The target is a DUF982 domain-containing protein from the Rhizobium/Agrobacterium group.

Target sequence: MKNVICFPAHRQRIEIKRCAGNLDRLNGEAASRYWREEMRLLAARLSAIGMCEAEVSKQALLFTGAVMEEMQRAYAERAITAE

Starting antibody, heavy then light variable domain, each chain numbered sequentially from its first residue: VH: QVQLPESGPRLVKPSETLSLTCSVSGESITSWEYGWTWIRQHPGKGLEWIGNIDVTGSTNYSPSLKTRLTISIDTSKNQFYLRLNSATAADTAVYYCARLLNFFPSTDDDNDEMAVWGQGTTVTVSS VL: DIVMTQSPLSLPVTPGEPASISCRSSQSLSSSINWTFFDWYLQKPGQSPQLLIYLIKNLDSGVPDRFSGSGSGTYFTLKISRVEAEDVGVYYCMQKSQYPFTFGQGTKVEIK

In silico complex, binder last:
Amino acid sequence: MKNVICFPAHRQRIEIKRCAGNLDRLNGEAASRYWREEMRLLAARLSAIGMCEAEVSKQALLFTGAVMEEMQRAYAERAITAE
Amino acid sequence: QVQLPESGPRLVKPSETLSLTCSVSGESITSWEYGWTWIRQHPGKGLEWIGNIDVTGSTNYSPSLKTRLTISIDTSKNQFYLRLNSATAADTAVYYCARLLNFFPSTDDDNDEMAVWGQGTTVTVSS
Amino acid sequence: DIVMTQSPLSLPVTPGEPASISCRSSQSLSSSINWTFFDWYLQKPGQSPQLLIYLIKNLDSGVPDRFSGSGSGTYFTLKISRVEAEDVGVYYCMQKSQYPFTFGQGTKVEIK
């Protein structure tokens, strides 16, 4: 079984949207647990392919920021269409 | 226990650079969840957010200070810094460093501290 | 920039009585369905600000349950059910919904 590596750009967008959608469906406590588990899985995946802790932390930060941006974009889109 | 003492000159002459250091103890500054933040408070006034920096060195600056402002991080010293060029009397304030959670809060355990502030240091800009 | 406007700016209180502070933002702070990055801070005399409430309504560790937060969109409220002498100081609302992060002007709570 191949180890999971960095996502190709189009796959990364799919993962960002999935996480954003899940966070939008969860309340504060459940959302926090969901996100901690997602970051734990990301860290494990990247560590398994030999990525060092500093680079794993950088990837976690970048991915989290991208998910937050997607949540903002999706929310703004809903507000426009709800008019 | 996480602590964020501020240090640097308390008196700065007009046109010179205001420089401060925040020394982080009790944890590594390499934690990715936080924005390492500078906030100031003018005499008798409220709080003003200055800017922040993350572990990757990415910064966000208050637009009113952006042209004079540099925030930097040195993970090997566990410190982050404020530089404000061309100081004027309007920069006289108490300066705080703070560790603020940038992202979703964790409800688990030891890393619940959403905000940790330094004790503040007064900087006066005067001839 | 999002302007945060607090009311009142000065709040003299009698110990044992309730107190209420409002904060209004110049635009909606809702940036997702479930997440509004809006906090309340207290700066006691001679001290650094300390977090009281995060994400509108969640009490920070060690904050007494006489404090509560509520609100949505552009209007937010901090309530103290029974004010105690240790509650004096300046209360600030803060938004972290978008850069630059901004604070309200502060509400000075003092014993009358």
């Amino acid at each position: 079984m191949k180890n999971v590596i960095c996502f190709p750009a189009h796959r990364q967008r799919i993962e960002i949207k999935r996480c954003a959608g899940n966070l939008d469906r969860l309340n504060g406590e459940a959302a926090s647990r969901y996100w901690r588990e997602e970051m734990r899985l990301l860290a494990a995946r990247l560590s398994a392919i030999g990525m060092c802790e500093a680079e794993v932390s950088k990837q976690a930060l970048l991915f989290t920021g991208a998910v937050m941006e997607e949540m903002q974009r999706a929310y703004a889109e809903r507000a426009i269409t709800a008019e | 226990q996480v602590q964020l003492p501020e240090s640097g000159p308390r008196l700065v002459k007009p046109s010179e650079t205001l420089s401060l250091t925040c020394s982080v103890s009790g944890e590594s500054i390499t934690s990715w969840e936080y924005g390492w933040t500078w906030i100031r408070q003018h005499p008798g006034k409220g709080l003003e957010w200055i800017g922040n920096i993350d572990v990757t060195g990415s910064t966000n600056y208050s637009p009113s200070l952006k042209t004079r402002l540099t925030i930097s991080i040195d993970t090997s010293k566990n410190q982050f810094y404020l530089r404000l060029n061309s100081a004027t009397a309007a920069d006289t304030a108490v300066y705080y460093c703070a560790r603020l959670l940038n992202f979703f809060p964790s409800t688990d355990d030891d890393n619940d501290e959403m905000a940790v502030w330094g004790q503040g240091t007064t900087v006066t800009v005067s001839s | 920039d999002i302007v945060m406007t607090q009311s009142p700016l000065s709040l003299p209180v009698t110990p044992g009585e309730p107190a209420s502070i409002s904060c209004r933002s110049s635009q909606s702070l809702s940036s997702s369905i479930n997440w509004t990055f809006f906090d309340w801070y207290l700066q006691k005399p001679g001290q650094s600000p300390q977090l009281l409430i995060y994400l509108i309504k969640n009490l920070d560790s060690g904050v007494p349950d006489r404090f509560s937060g509520s609100g949505s969109g552009t209007y937010f409220t901090l309530k103290i059910s029974r004010v105690e002498a240790e509650d004096v100081g300046v209360y600030y609302c803060m938004q972290k919904s978008q850069y630059p992060f901004t604070f309200g002007q502060g509400t000075k709570v003092e014993i009358k």

Every structure and every binding effect described here is inferred by computation, not observed in an experiment.

Step 1 makes one change to the starting design, heavy Pro105Ser, in the CDR-H3 loop. Binding strength for the Pro105Ser variant seems far lower than for the running best, which here is the starting design, so the prediction leaves proline in place. Before the change, the backbone of heavy Pro105 hydrogen-bonds to the target's Ser32. Afterwards the model can no longer place the residue reliably against the target. The backbone makes that bond, so losing the proline side chain does not remove it directly. Perhaps a small polar side chain simply suits this spot less well than a greasy one.

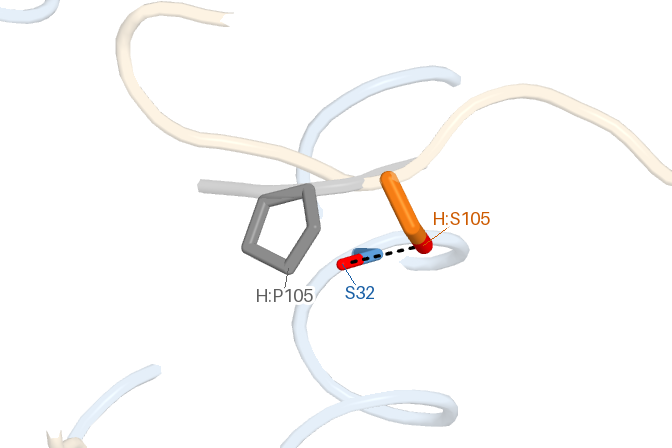
Heavy Pro105Ser beside the target's Ser32, with the old side chain in gray, the new one in orange and the target in blue. The close-ups each come from a single predicted structure, whose polar contacts are dashed; a bond that most other predictions lack is treated as absent in the text.

Step 2 moves one residue along CDR-H3, with the change heavy Ser106Asp. Once the Ser106Asp variant is considered, binding of the antibody to the target is expected to stay about level with the running best, and the change is not kept. Heavy Ser106 hydrogen-bonds to the target's Arg36, and the aspartate replaces that bond with a salt bridge to the same arginine. Opposite charges should attract, but heavy Asp108 already forms a salt bridge with Arg36, so a second acid may add little.

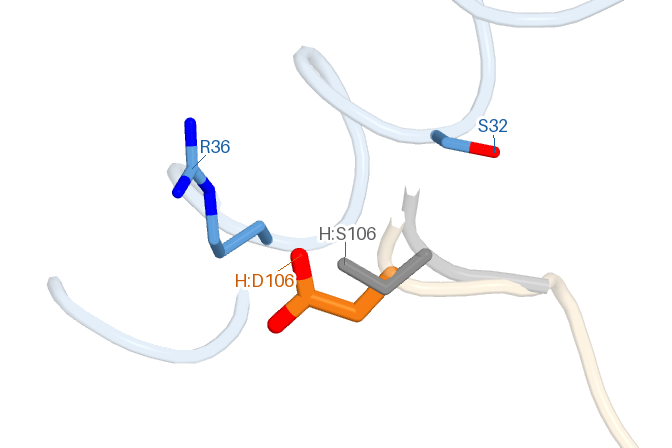
Heavy Ser106Asp near the target's Ser32 and Arg36.

Step 3 combines three heavy-chain changes, Thr56Ile/Asn102Ile/Phe104Glu, the first in CDR-H2 and the others in CDR-H3. If Thr56Ile/Asn102Ile/Phe104Glu is introduced into the antibody, binding to the target is predicted to weaken greatly, so none of the three is carried forward. In the running best, heavy Thr56 packs on the target's Lys58 and Leu61, Asn102 only grazes Met68, and Phe104 lies against Leu23, Trp35, Met68 and Met71. None of the new side chains settles into a dependable position. A charged glutamate is a poor match for that largely greasy surface, which makes it a natural suspect, but the three changes are not separated here.

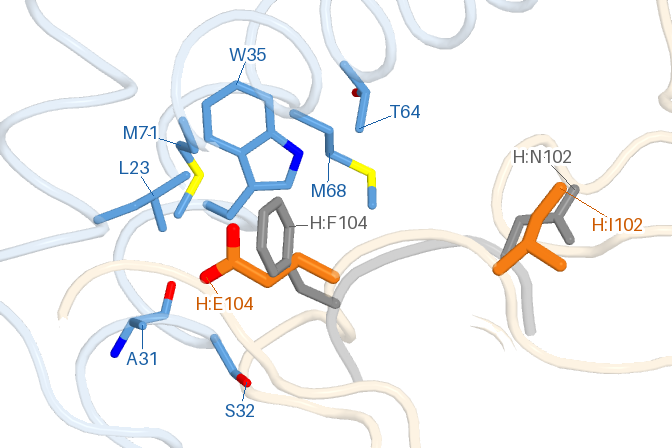
Heavy Phe104Glu and Asn102Ile, laid onto the earlier design's pose, near the target's Leu23, Trp35, Met68 and Met71.

Step 4 pairs heavy Asp54Ala, in CDR-H2, with light Ile33Thr, in CDR-L1. If heavy Asp54Ala/light Ile33Thr were made, binding of this antibody to the target would probably be badly compromised, and the running best stays as it was. Heavy Asp54 packs on the target's Leu61, while light Ile33 packs on Asp24 and Arg78. With both changed, neither residue has a trustworthy placement in the model. These contacts are modest and do not explain so large a predicted loss, nor can it be assigned to one change.

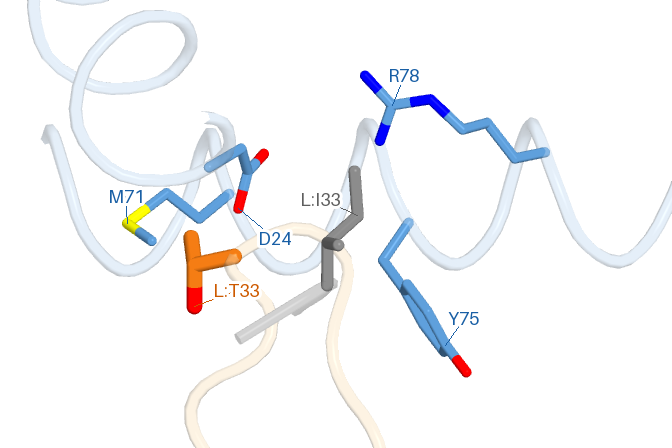
Light Ile33Thr, laid onto the earlier design's pose, near the target's Asp24, Met71, Tyr75 and Arg78.

Step 5 returns to position 106 of CDR-H3 with heavy Ser106Met. Carrying Ser106Met, the antibody is predicted to attach to the target more firmly, by a plain margin, and the methionine joins the running best. The serine's hydrogen bond to the target's Arg36 disappears, and the methionine packs on Trp35 instead. Nearby, heavy Val55 now packs on the target's Lys58 and Leu61, while light Ser31 gives up its packing on Gln72. A likely reason for the gain is that a long, greasy side chain suits the broad aromatic face of Trp35.

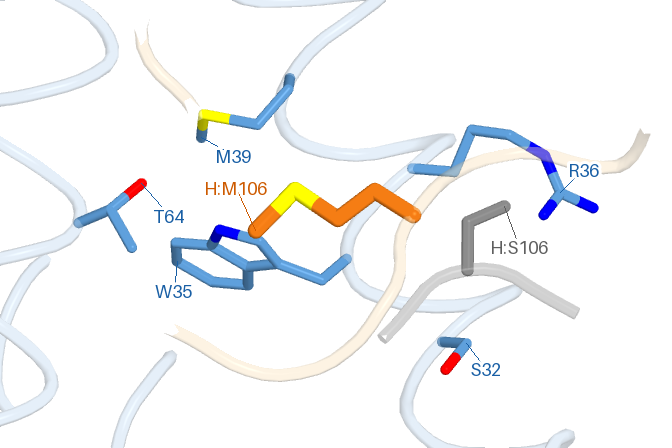
Heavy Ser106Met near the target's Trp35 and Arg36.

Step 6 makes two changes in CDR-L1, light Ser31Asn/Asn34Phe. Binding strength for the Ser31Asn/Asn34Phe variant seems far lower than for the running best, on these predictions, and both changes are dropped. Light Asn34 starts with side-chain hydrogen bonds to the target's backbone at Asp24 and Leu26, plus packing on Asn27. Phenylalanine packs on all three residues but makes none of those bonds, and its greasy ring cannot replace them. Meanwhile, light Asn31 packs on the target's Gln72, where serine has only slight contact. The loss of hydrogen bonding is a reasonable explanation, though the pair leaves it unproven.

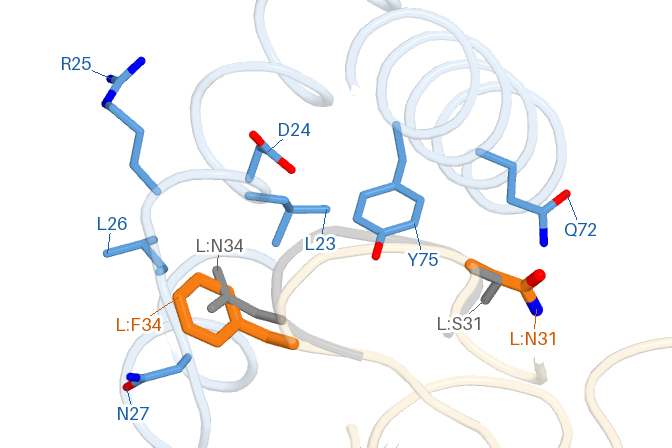
Light Asn34Phe and Ser31Asn near the target's Asp24, Leu26, Asn27 and Gln72.

Step 7 changes the same CDR-L1 position alone, with light Asn34Ala. Once the Asn34Ala variant is considered, binding of the antibody to the target is expected to decrease sharply relative to the running best, so asparagine stays. Alanine keeps only a trace of contact with the target's Asp24; the hydrogen bonds to the backbone of Asp24 and Leu26 are gone, as is the packing on Asn27. Light Ile33 shifts its packing from Asp24 to Met71 and Gln72. As a single change, this ties the predicted loss to position 34, probably because alanine's side chain cannot hydrogen-bond.

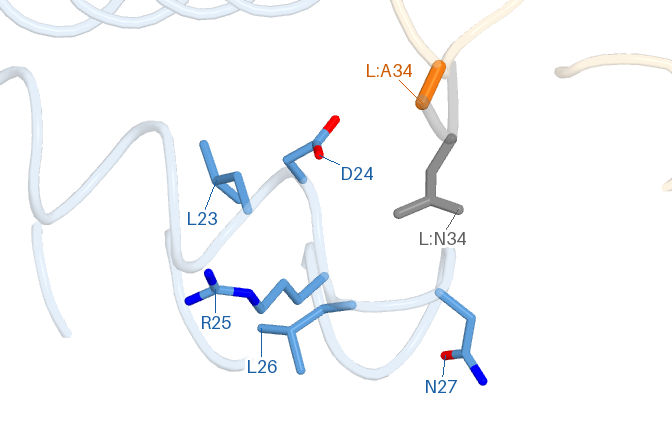
Light Asn34Ala near the target's Asp24, Leu26 and Asn27.

Step 8 joins heavy Ser58Arg, in CDR-H2, to light Ser32Phe, in CDR-L1. If heavy Ser58Arg/light Ser32Phe is introduced into the antibody, binding to the target is predicted to weaken greatly, and neither change is retained. Heavy Ser58 has no steady contact with the target to begin with, and light Ser32 lies only lightly against Asp24, Met71 and Tyr75. Both replacements are much larger, and neither finds a reliable position. Crowding is possible, but the earlier contacts do not show which change does the damage.

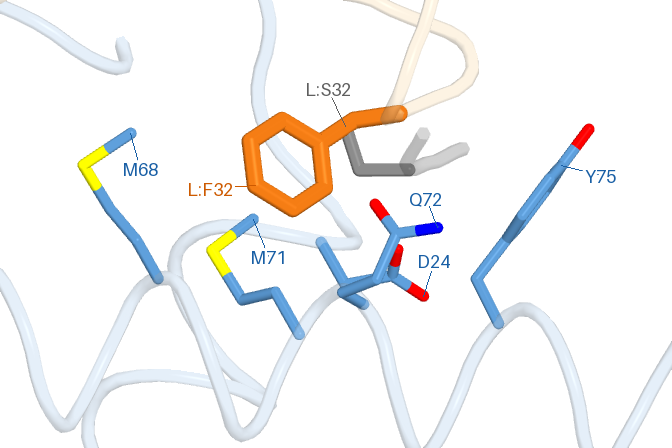
Light Ser32Phe near the target's Asp24, Met71 and Tyr75.

Step 9 makes a single change in CDR-H3, heavy Phe104Asn. If Phe104Asn were made, binding of this antibody to the target would probably be severely compromised, so phenylalanine remains. In the running best, heavy Phe104 packs on the target's Leu23, Ser32 and Trp35. The model finds no dependable placement for asparagine there. Its polar side chain is likely a poor partner for leucine and tryptophan, and here no other change shares the blame.

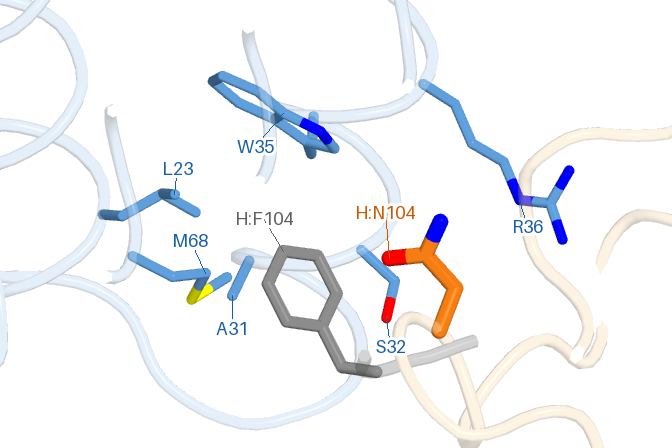
Heavy Phe104Asn near the target's Leu23, Ser32 and Trp35.

Step 10 tests a long, positively charged side chain in CDR-L1, with light Asn34Arg. Carrying Asn34Arg, the antibody is predicted to attach to the target less firmly, and the change is not kept. Arginine preserves the hydrogen bonds to the target's backbone at Asp24 and Leu26 and adds one to Asn27. Around it, however, light Ser30 loses its packing on Tyr75, and light Ile33 loses Asp24 and Arg78, while light Trp35 gains Met68. The contacts at position 34 do not explain the decline; the lost packing beside it may contribute.

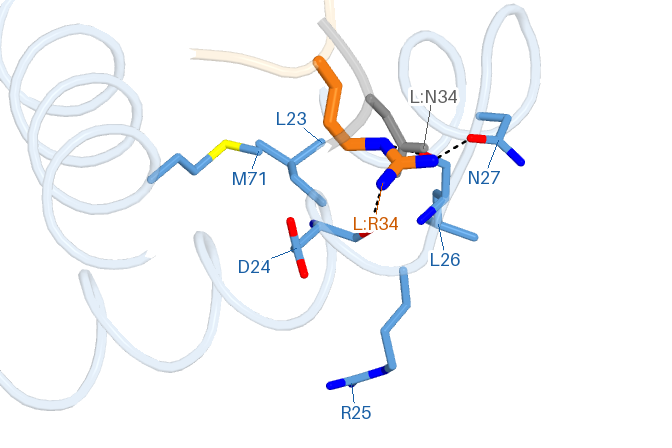
Light Asn34Arg near the target's Asp24, Leu26 and Asn27.

Step 11 pairs heavy Phe104Thr, in CDR-H3, with light Ser32Asp, in CDR-L1. Binding strength for the heavy Phe104Thr/light Ser32Asp variant seems far lower than for the running best, again as a prediction, and both changes are set aside. Heavy Phe104 packs on the target's Leu23, Ser32 and Trp35; light Ser32 has only slight contact with Asp24, Met71 and Tyr75. Neither new residue is placed with confidence. Threonine offers far less greasy surface than phenylalanine, a plausible cause, but the aspartate may also contribute.

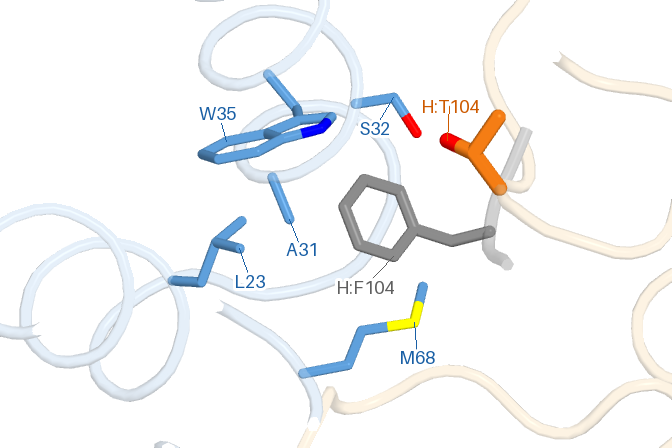
Heavy Phe104Thr near the target's Leu23, Ser32 and Trp35.

Step 12 tests light Ser32Phe by itself in CDR-L1. Once the Ser32Phe variant is considered, binding of the antibody to the target is expected to decrease relative to the running best, so serine stays. The aromatic ring packs on the target's Met68, Met71, Gln72 and Tyr75, and several heavy-chain contacts appear, including packing by Met106 on Arg36. Against that, light Ser30 loses Tyr75, and light Ile33 loses Asp24 and Arg78. The bulky ring may disturb its neighbors, though the contact changes alone do not settle the matter.

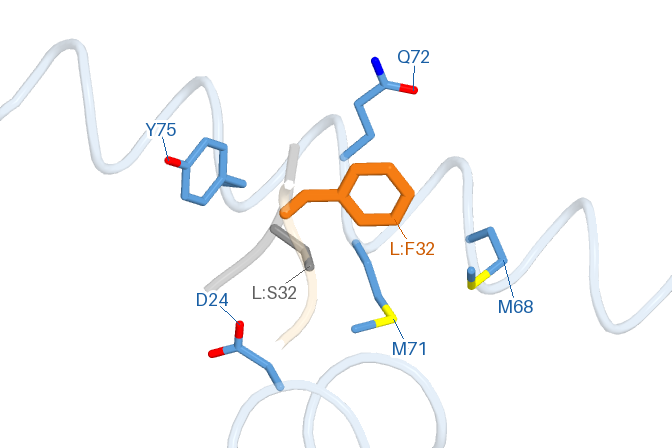
Light Ser32Phe near the target's Met68, Met71, Gln72 and Tyr75.

Step 13 combines heavy Val55Leu, in CDR-H2, with light Ser31Lys, in CDR-L1. If heavy Val55Leu/light Ser31Lys is introduced into the antibody, binding to the target is predicted to improve by a plain margin, and both changes join the running best. Heavy Val55 already packs on the target's Lys58 and Leu61; leucine keeps both and adds Ser57. Light Lys31 packs on Gln72, which serine only brushes, and heavy Asp108 gains packing on Arg36. Longer side chains probably offer more surface at both sites, but the benefit cannot be divided between them.

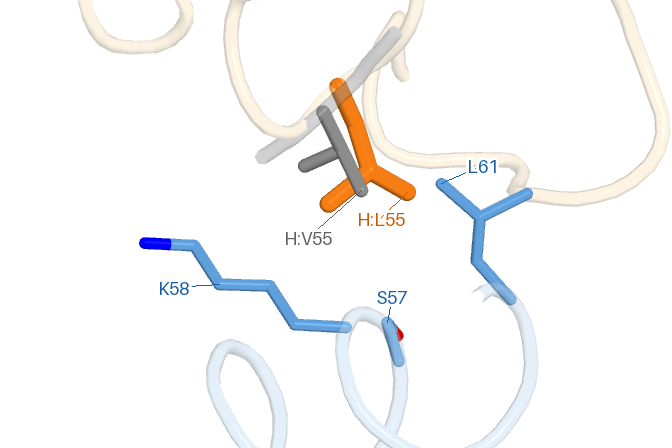
Heavy Val55Leu near the target's Ser57, Lys58 and Leu61.

Step 14 brings together heavy Pro105Leu, in CDR-H3, and light Ile33Ser/Asn34Lys, in CDR-L1. If heavy Pro105Leu/light Ile33Ser/light Asn34Lys were made, binding of this antibody to the target would probably be improved, again plainly, and all three changes are carried forward. Heavy Leu105 packs on the target's Arg36 in place of proline's backbone bond to Ser32. Light Ser33 gives up isoleucine's packing on Asp24 and Arg78. Light Lys34 hydrogen-bonds to the backbone of Leu23, Asp24 and Leu26 and to Asn27, and packs on Tyr75. Some packing is lost, including heavy Met106 on Trp35. The lysine's wider set of polar contacts may help, but the three changes are not tested apart.

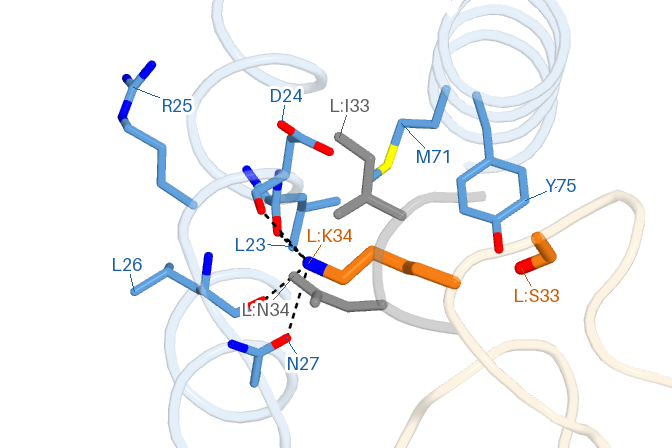
Light Asn34Lys and Ile33Ser near the target's Leu23, Asp24, Leu26, Asn27 and Tyr75.

Step 15 pairs heavy Phe103Ser, in CDR-H3, with light Ser30Tyr, in CDR-L1. Carrying heavy Phe103Ser/light Ser30Tyr, the antibody is predicted to attach to the target far less firmly, and neither change is kept. Heavy Phe103 packs on the target's Leu61, Thr64 and Met68, whereas serine just touches Met68. Light Tyr30 retains the backbone hydrogen bond to Tyr75 that serine makes. Heavy Phe104 also loses packing on Ala31 and Ser32, and heavy Leu105 loses Arg36. The missing aromatic bulk at 103 is the likelier cause, though the tyrosine is not excluded.

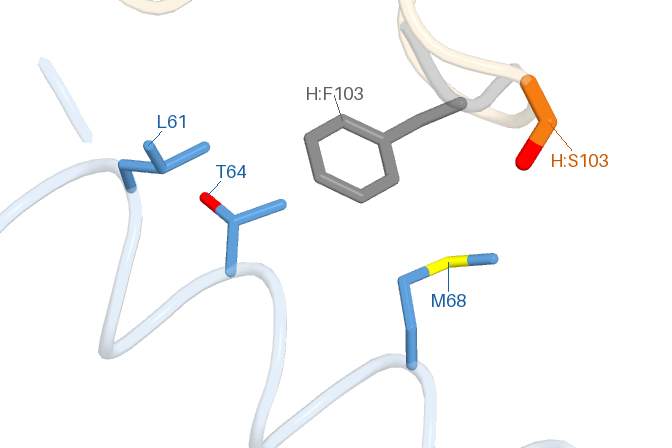
Heavy Phe103Ser near the target's Leu61, Thr64 and Met68.

The overall best is therefore the design from step 14, carrying heavy Val55Leu, Pro105Leu and Ser106Met with light Ser31Lys, Ile33Ser and Asn34Lys. It is predicted to bind far more strongly than the starting antibody.

Final antibody, heavy then light variable domain: VH: QVQLPESGPRLVKPSETLSLTCSVSGESITSWEYGWTWIRQHPGKGLEWIGNIDLTGSTNYSPSLKTRLTISIDTSKNQFYLRLNSATAADTAVYYCARLLNFFLMTDDDNDEMAVWGQGTTVTVSS VL: DIVMTQSPLSLPVTPGEPASISCRSSQSLSKSSKWTFFDWYLQKPGQSPQLLIYLIKNLDSGVPDRFSGSGSGTYFTLKISRVEAEDVGVYYCMQKSQYPFTFGQGTKVEIK

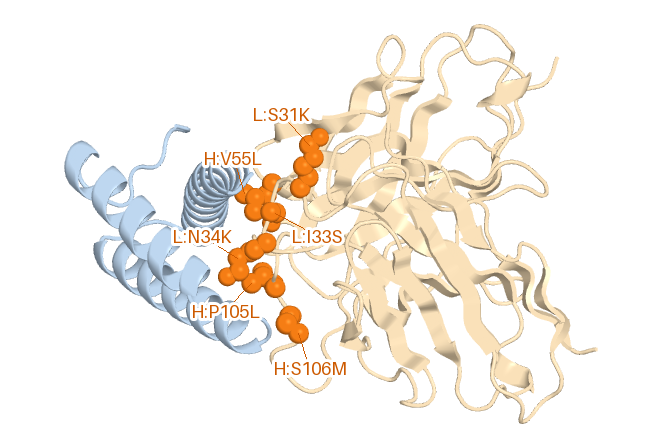
The whole final complex, with the target in pale blue, the antibody in pale orange and the side chains that differ from the start as orange spheres.

For this target, the predictions favor a greasy heavy-chain center framed by polar contacts. Heavy Phe104 should stay aromatic: asparagine alone is predicted to be very harmful, and the glutamate and threonine combinations also fail. Heavy Phe103 appears to need similar bulk against Leu61, Thr64 and Met68, though its only test includes a second change. At heavy 106, methionine is favored over serine, while aspartate brings no clear gain. Leucine looks suitable at heavy 55 and 105, but both arrive in combinations; serine alone at 105 is disfavored.

On the light chain, position 34 needs a side chain that can hydrogen-bond to the target's backbone around Asp24 and Leu26. Alanine is strongly disfavored, and phenylalanine fails in a pair. Hydrogen bonding is not sufficient, however: arginine is predicted to weaken binding, while lysine succeeds alongside two other changes. Light 32 is best kept small, since phenylalanine alone is unfavorable despite its extra contacts. Heavy Trp32, packed among Trp35, Met39 and Leu61, and heavy Asp108, paired with Arg36, also look worth preserving, although neither is tested directly.